# Reshaping a nanobody against a bacterial response regulator

A threonine near the end of a helix exposes its backbone at this site, with mostly nonpolar side chains nearby. It belongs to the target, a bacterial two-component transcriptional regulator of the winged helix family.

Target sequence: MVDAGDLVIDLGAATVTRAGERVHLTPREWGVLQMLVAHRGRLVTQRQLLQTVWGPAYTEETQYLRVYMGQLRRKLETDPAHPRHLITEAGRGYRFEVPAAGERPSEDR

Starting nanobody: QVQLVETGGGLVQPGGSLRLSCTASGFIVFFISMTWYRQAPGKQRELVAVIQAFDDKTNYTDSVRGRFTISRDNTKNMVYLQMNSLKPEDTAVYYCNVYGTDSWGQGTQVTVSS

Here is the predicted structure of the unmutated complex.
């Protein structure tokens, strides 16, 4: 179980809640999310995500990842345009971040 | 964190069979493609078998096709490699992994000797 404050992810039970509310993810969305969460804090490359979730023949179809990352951000981020957890590493891949315990972003800025 | 533990290796005669098991924790094997690799002494690690996410399509390196079967048990979150008609050339340490990662467990030794 990964507790990221407003986002709680249980990989074993395949459940995720945001602000206490269950969020539905499709199987492919789960595949992407769990790879990022399992390697949290570390880069997961575009190629690794494609091959792991879509299959070994998928090496350059980065558009699929962009679509699914957009879907995940809309479901899991407070502000999808400024993600706090689902981070793009431009040209390389993606990373899942867990903010330091008790840290809150400034709401008045 | 992701953890993969391989078991089931051993010493076997040519023509014999073994079933390797891979226990996964920290993720669900159904949602991603899983692999078996092997590494013989002095050789590079080579891909042996893949089972794809969701549809369970399988693929094998040519030297094991028809003899080895990759499968998974989603209720136990485990992946298997059934190895039949074993040959001395199959002697290696076998590793279970998520396709494309650099994180490796200890593996399980398979030794085929006459």
């Amino acid at each position: 179980m990964v507790d990221a404050g407003d986002l709680v992810i249980d990989l074993g039970a395949a459940t995720v809640t945001r602000a206490g509310e269950r969020v539905h993810l499709t199987p492919r969305e789960w595949g992407v999310l769990q790879m990022l969460v399992a390697h949290r804090g570390r880069l997961v490359t575009q190629r690794q995500l494609l091959q792991t979730v879509w299959g070994p023949a998928y090496t350059e179809e980065t558009q699929y990842l962009r679509v699914y990352m957009g879907q995940l951000r809309r479901k899991l981020e407070t502000d999808p345009a400024h993600p706090r957890h689902l981070i793009t590493e431009a040209g390389r891949g993606y990373r899942f971040e867990v903010p330091a315990a008790g840290e809150r972003p400034s709401e008045d800025r | 964190q992701v953890q993969l533990v391989e078991t089931g290796g051993g010493l076997v005669q040519p023509g014999g069979s073994l079933r390797l098991s891979c226990t996964a924790s920290g993720f669900i094997v159904f949602f991603i493609s899983m692999t078996w690799y092997r590494q013989a002494p002095g050789k590079q690690r080579e891909l042996v078998a893949v089972i794809q996410a969701f549809d369970d399509k399988t693929n094998y390196t040519d030297s094991v096709r028809g003899r080895f079967t990759i499968s998974r048990d989603n209720t136990k979150n485990m992946v298997y490699l059934q190895m039949n008609s074993l040959k001395p050339e199959d002697t290696a340490v076998y590793y279970c992994n998520v396709y494309g990662t650099d994180s490796w467990g200890q593996g399980t030794q398979v030794t085929v000797s006459s």

All structures and binding effects described here were computed, not measured. Numbering runs sequentially along each chain and follows no antibody scheme.

At the start, the nanobody's S33 and Y99 hydrogen-bonded to that threonine, target T52, while its CDR1 lay across target W30, Q34 and M35. Each round mutated the baseline, the best design so far.

## Round 1

The first mutations were I to E at position 32 in CDR1 and G to S at position 100 in CDR3. I32 had rested against target M35 and T52, while G100 grazed target Q48. Predicted affinity decreased, and the variant could not be placed reliably. A charge beside the methionine may have been costly.

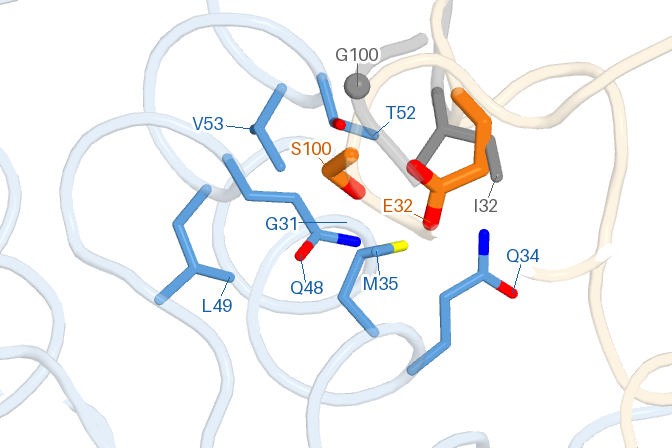
I to E at 32 and G to S at 100, overlaid on the earlier pose near target M35, Q48 and T52, with old side chains gray, new ones orange and target residues blue. Throughout, dashed lines are the polar contacts of just the one model drawn; the text follows the consensus of the predictions, so the two can differ.

## Round 2

S to D at position 33 came with G to T at position 100. The serine had hydrogen-bonded to the backbone of target T52, and the glycine had brushed target Q48. The design ranked worse, with an uncertain pose. Aspartate cannot donate a side-chain hydrogen bond to a backbone carbonyl, which could explain this.

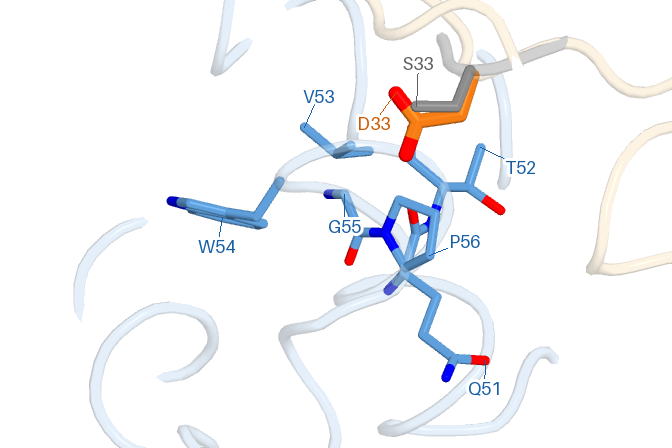
S to D at 33, overlaid on the earlier pose beside target Q51, T52 and V53.

## Round 3

This round combined I to N at position 32, S to K at 33 and Y to L at 99. I32 and S33 had met target T52, and Y99 had also lain against target Q51 and P56. The predicted effect was negative. No dependable pose emerged, perhaps because so many neighbors of target T52 changed together.

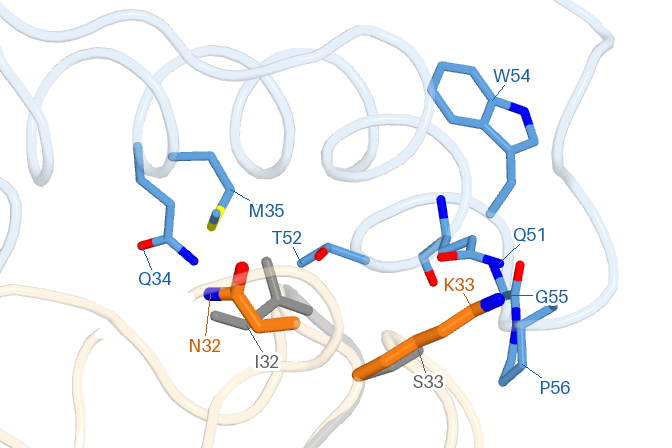
I to N at 32 and S to K at 33, overlaid on the earlier pose near target M35 and T52.

## Round 4

Next came F to Q at position 31, I to V at 32 and Y to F at 99. F31 had covered target P27, W30 and Q34, I32 target M35 and T52, and Y99 target Q51 and P56. Predicted affinity fell. The binding geometry was unresolved, leaving the cause open.

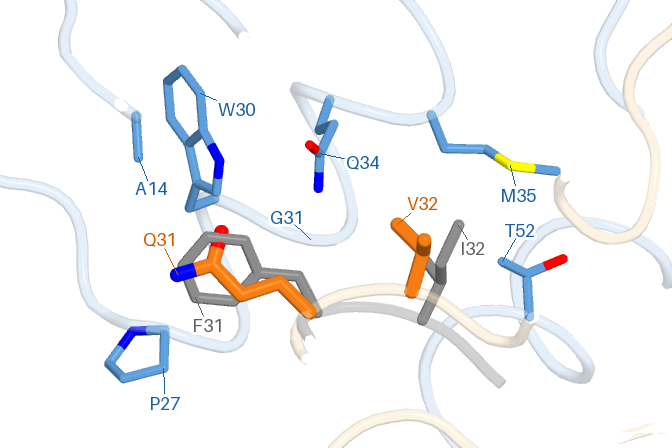
F to Q at 31 and I to V at 32, with target P27, W30 and M35.

## Round 5

S to N at position 33 was paired with T to L at position 101 in CDR3. S33 had bonded to target T52, while T101 only skimmed target H39 and Q48. Predicted affinity increased, making this the baseline.

N33 kept the backbone pairing with target T52 and hydrogen-bonded to the backbone of target Q51. L101 settled against target M35 and H39, although the nanobody's V50 left target P56. Both the amide donor and the added nonpolar surface plausibly helped.

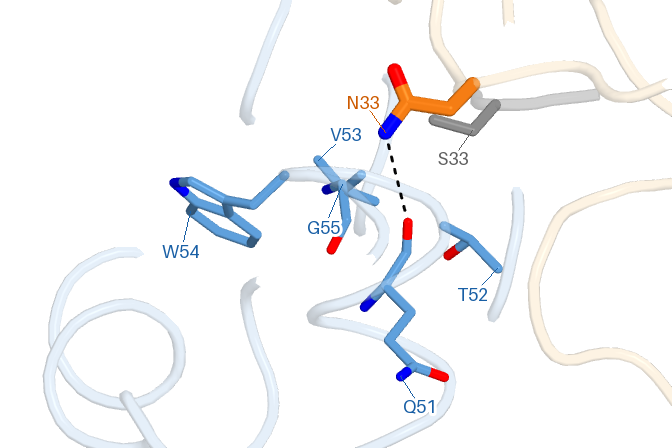
S to N at 33, beside target Q51, T52 and V53.

## Round 6

The mutations were I to S at position 28 in CDR1, I to L at 32 and Y to L at 99. I28 had touched target L11 and A14, I32 target M35 and T52, and Y99 target Q51 and P56. This variant ranked worse. Its pose was unreliable, so the contacts offered no explanation.

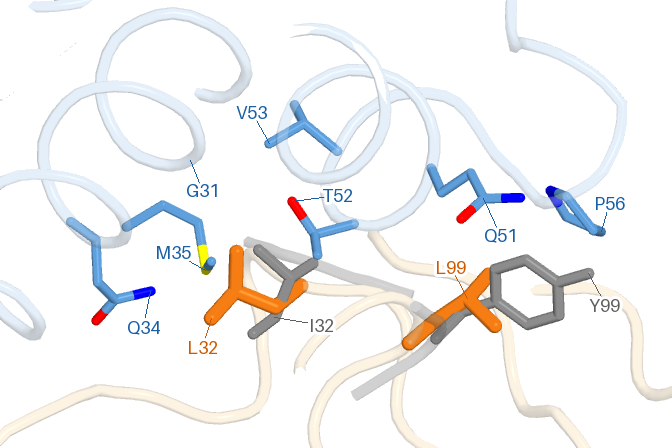
I to L at 32 and Y to L at 99, near target M35, T52 and P56.

## Round 7

I to D at position 32 joined F to G at 54 in CDR2 and L to A at 101. I32 and L101 had shared target M35, and F54 had leaned on target P27 and R28. Predicted affinity fell sharply. No trustworthy pose remained, probably because so much hydrophobic surface was removed.

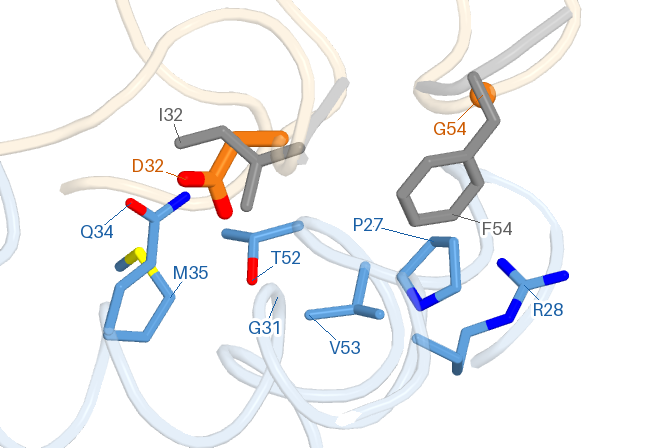
I to D at 32 and F to G at 54, overlaid on the earlier pose near target P27, R28 and M35.

## Round 8

F to L at position 31 accompanied I to V at 32. The old residues had spanned target P27, W30, Q34, M35 and T52. Predicted affinity was essentially unchanged, and the baseline stayed. The smaller pair kept those contacts and L31 added target G31, suggesting that neither position needed its original bulk.

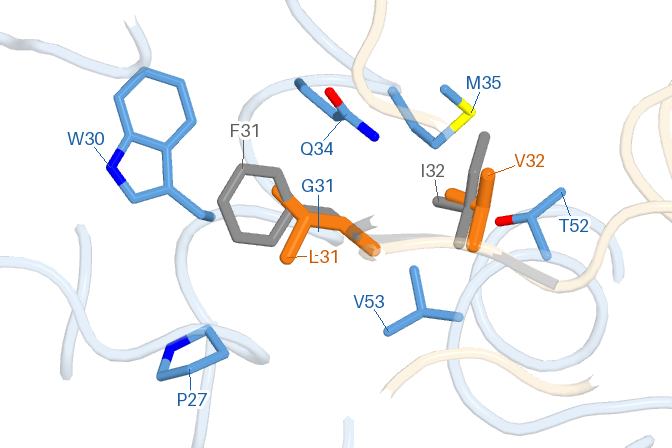
F to L at 31 and I to V at 32, against target P27, W30, M35 and T52.

## Round 9

This variant carried G to D at position 26 and F to L at 27, both in CDR1, plus F to L at 54. G26 had grazed target L11 and A38, F27 had grazed target Q34, and F54 had contacted target P27 and R28. Predicted affinity rose substantially, and all three were carried forward.

L27 now sat against target Q34, L54 kept the old contacts, and D26 remained peripheral. The nanobody's N33 gained hydrogen bonds to the backbone of target T52 and V53. The leucines may have let the loops seat more closely.

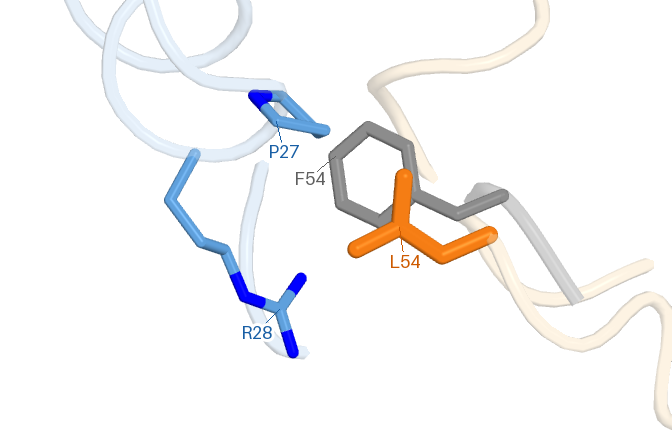
F to L at 54, beside target P27 and R28.

## Round 10

L to A at position 54 was tested with G to S at 100. L54 had met target P27 and R28, while G100 lightly touched target Q48, Q51 and T52. The design ranked far worse. A54 lost target R28, S100 added nothing, and N33 lost its side-chain bonds to target T52 and V53. Alanine was probably too short, though serine may also have disturbed CDR3.

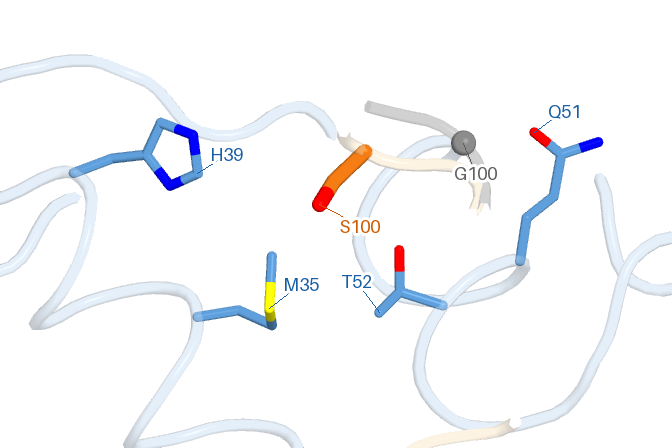
G to S at 100, near target Q51 and T52.

## Round 11

D to G at position 26 came with Y to L at 99. D26 had skimmed target L11, and Y99 had rested on target Q51 and P56. The predicted effect was strongly negative. G26 stayed peripheral, while L99 made a backbone bond to target T52 but lost both tyrosine contacts. Aromatic rings sit well on proline, so losing the ring was a likely cost.

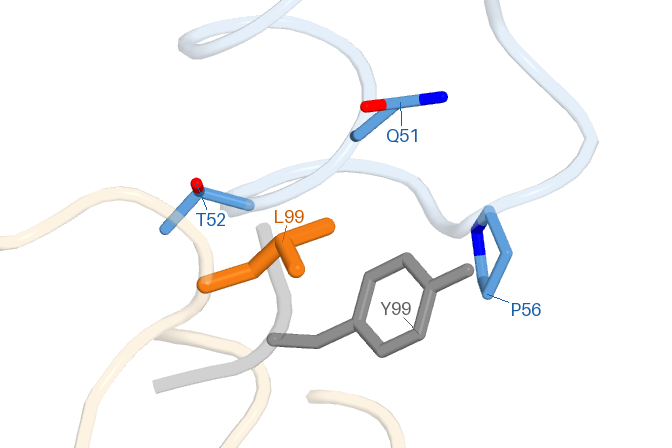
Y to L at 99, with target Q51, T52 and P56.

## Round 12

Here D to P at position 26 joined I to V at 32. D26 had made little contact with target L11, and I32 had lain on target M35 and T52. The variant ranked better and became the baseline.

P26 nestled against target L11 and A38, and V32 kept the isoleucine's partners. The nanobody's L27 reached target M35, and its Y99 paired backbones with target T52. Proline may have both covered a nonpolar patch and stiffened CDR1.

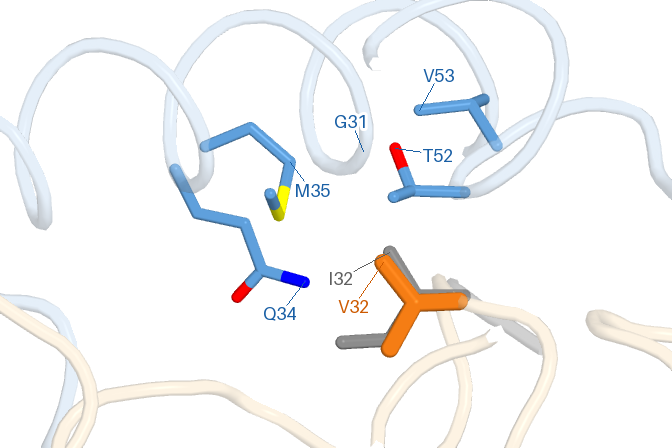
I to V at 32, beside target M35 and T52.

## Round 13

The CDR1 mutations were F to Y at position 30 and F to H at 31. F30 had no lasting target contact, whereas F31 touched target P27, W30 and Q34. Predicted affinity decreased. Y30 found no partner. H31 lost target Q34, stayed on target P27 and W30, and hydrogen-bonded to the proline's backbone. These contacts did not clearly explain the decline.

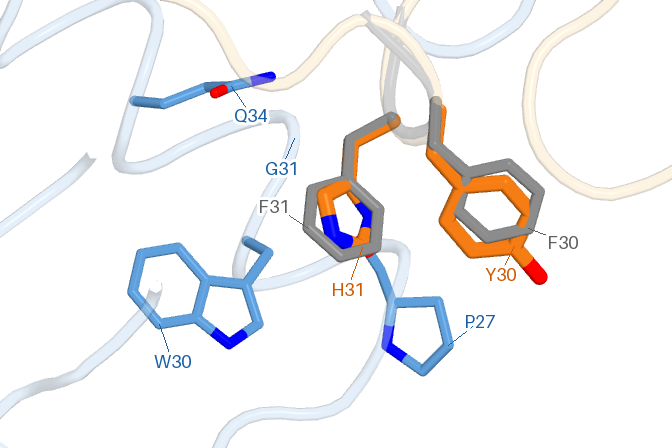
F to Y at 30 and F to H at 31, near target P27, W30 and Q34.

## Round 14

I to F at position 28, N to V at 33 and Y to K at 99 came together. I28 had touched target L11 and A14, N33 had bonded to target T52 and V53, and Y99 had covered target Q51, G55 and P56. Predicted affinity fell steeply.

F28 traded target L11 for G12, and K99 lost target G55. V33 kept the backbone pairing, but its side chain could not hydrogen-bond, a likely penalty beside exposed carbonyls.

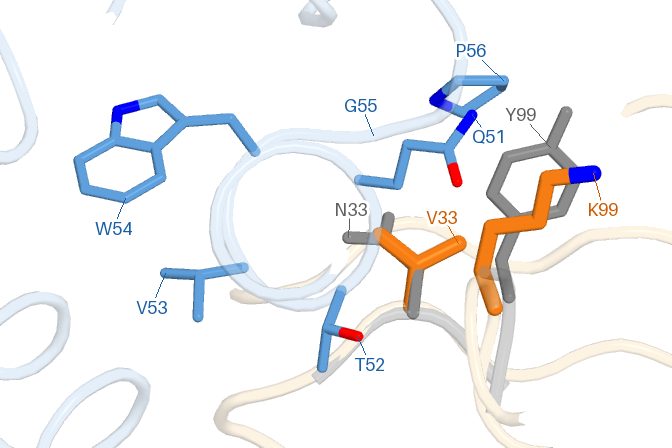
N to V at 33 and Y to K at 99, around target T52, V53 and P56.

## Round 15

I to T at position 28 was combined with F to H at 31. I28 had lain against target L11 and A14, with a backbone bond to target Q34, and F31 against target P27, W30 and Q34. The predicted effect was positive, and both mutations entered the baseline.

T28 kept that backbone bond and exchanged its nonpolar contacts for hydrogen bonds to target W30 and Q34. H31 stayed on target P27 and W30. Since H31 also appeared in the lower-ranked round 13, threonine was the likelier contributor, though neither was tested alone.

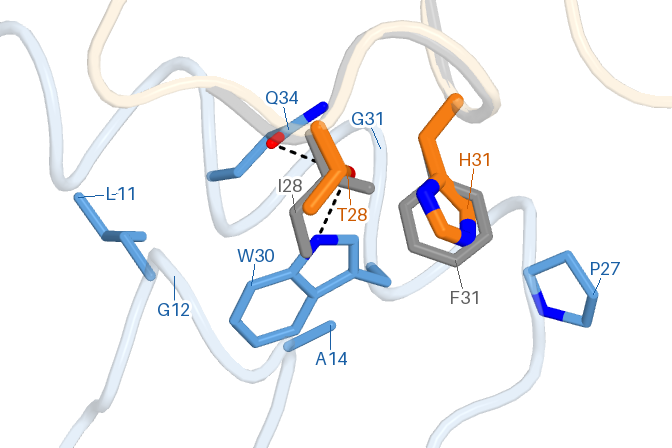
I to T at 28 and F to H at 31, with target L11, P27, W30 and Q34.

## Round 16

P to V at position 26 was paired with L to V at 54. P26 had contacted target L11 and A38, and L54 target P27 and R28. This design ranked much worse. V26 only brushed target L11, V54 lost target P27, and the nanobody's Q1 lost its backbone bond to target A38. Valine apparently matched neither the shape of proline nor the reach of leucine.

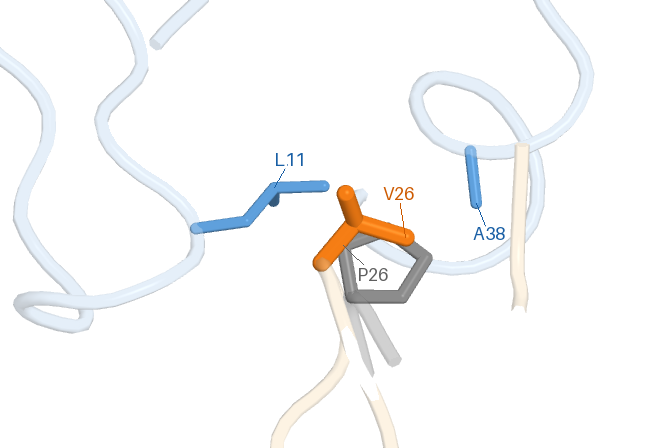
P to V at 26, near target L11 and A38.

## Round 17

The mutations were P to K at position 26, H to N at 31 and Y to R at 99. P26 had met target L11 and A38, H31 target P27 and W30, and Y99 target Q51, G55 and P56. Predicted affinity decreased greatly.

K26 lost target A38, and R99 lost target Q51 and G55. N31 hydrogen-bonded to the backbone of target P27 instead of resting on it. Polar chains probably covered these surfaces less well than the rings had.

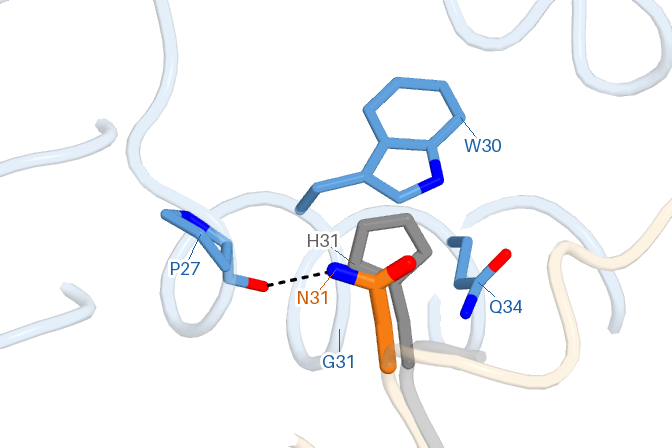
H to N at 31, beside target P27 and W30.

## Round 18

CDR3 received V to L at position 98, Y to W at 99 and L to S at 101. V98 had touched target T52, Y99 target Q51, G55 and P56, and L101 target M35 and T52. The predicted effect was large and negative.

L98 added target M35, while W99 lost target G55. W99 and S101 made backbone bonds to target Q48, but the old leucine's contacts vanished. The new bonds apparently did not compensate for the altered packing.

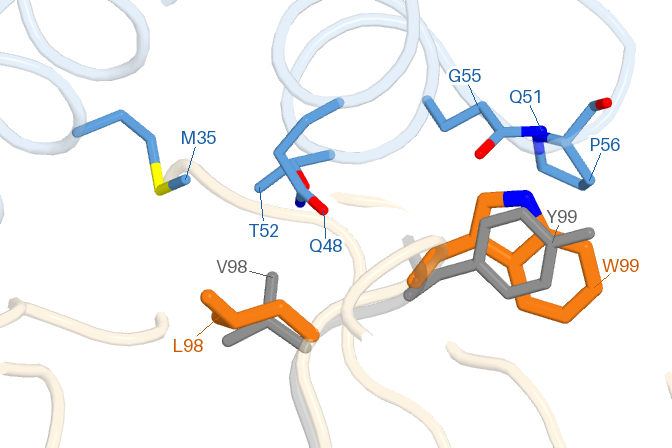
V to L at 98 and Y to W at 99, near target M35, T52 and P56.

## Round 19

T to I at position 28 came with L to N at 101. T28 had hydrogen-bonded to target W30 and Q34, and L101 had covered target M35 and T52. Predicted affinity fell markedly. I28 regained target A14 but lacked the hydroxyl's bonds, and N101 left the nonpolar patch for a hydrogen bond to target Q48. Either exchange could have hurt.

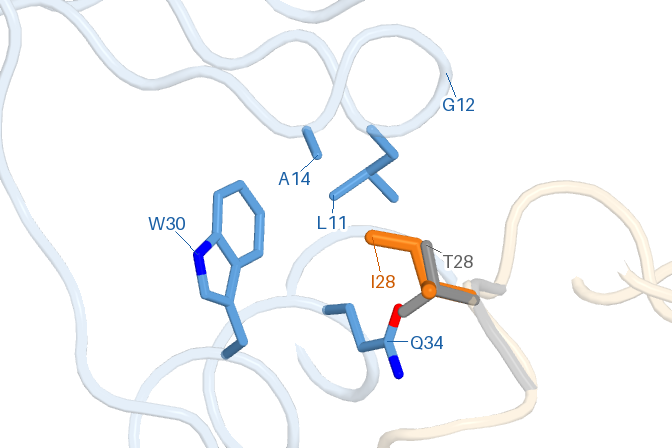
T to I at 28, with target A14, W30 and Q34.

## The final design

The round 15 design was the best overall, with a confidently modelled interface and far higher predicted affinity than the start. It carried the mutations P26, L27, T28, H31, V32, N33, L54 and L101.

Final nanobody: QVQLVETGGGLVQPGGSLRLSCTASPLTVFHVNMTWYRQAPGKQRELVAVIQALDDKTNYTDSVRGRFTISRDNTKNMVYLQMNSLKPEDTAVYYCNVYGLDSWGQGTQVTVSS

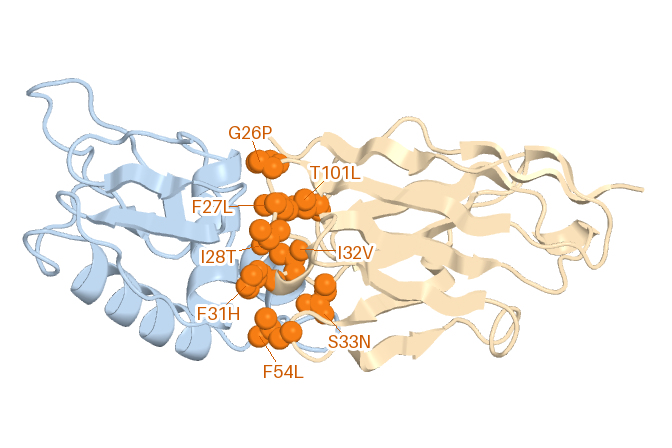
The final complex, with the target pale blue, the nanobody pale orange and the mutated side chains as orange spheres.

## What this target wants

The predictions favor a binder that pairs with the backbone of target T52, using asparagine at 33 to reach nearby carbonyls and tyrosine at 99 to cover target Q51, G55 and P56. Around target M35, they favor aliphatic side chains: leucine at 27 and 101, and valine or isoleucine at 32.

Elsewhere, they favor proline at 26 against target L11 and A38, threonine at 28 bonding to target W30 and Q34, and leucine at 54 spanning target P27 and R28. Position 31 accepted histidine, phenylalanine or leucine.

The predictions argue against polar residues at 32 or 101, charges or valine at 33, short side chains at 54, and replacing Y99 or G100. Because mutations always came in groups, these preferences remain inferences.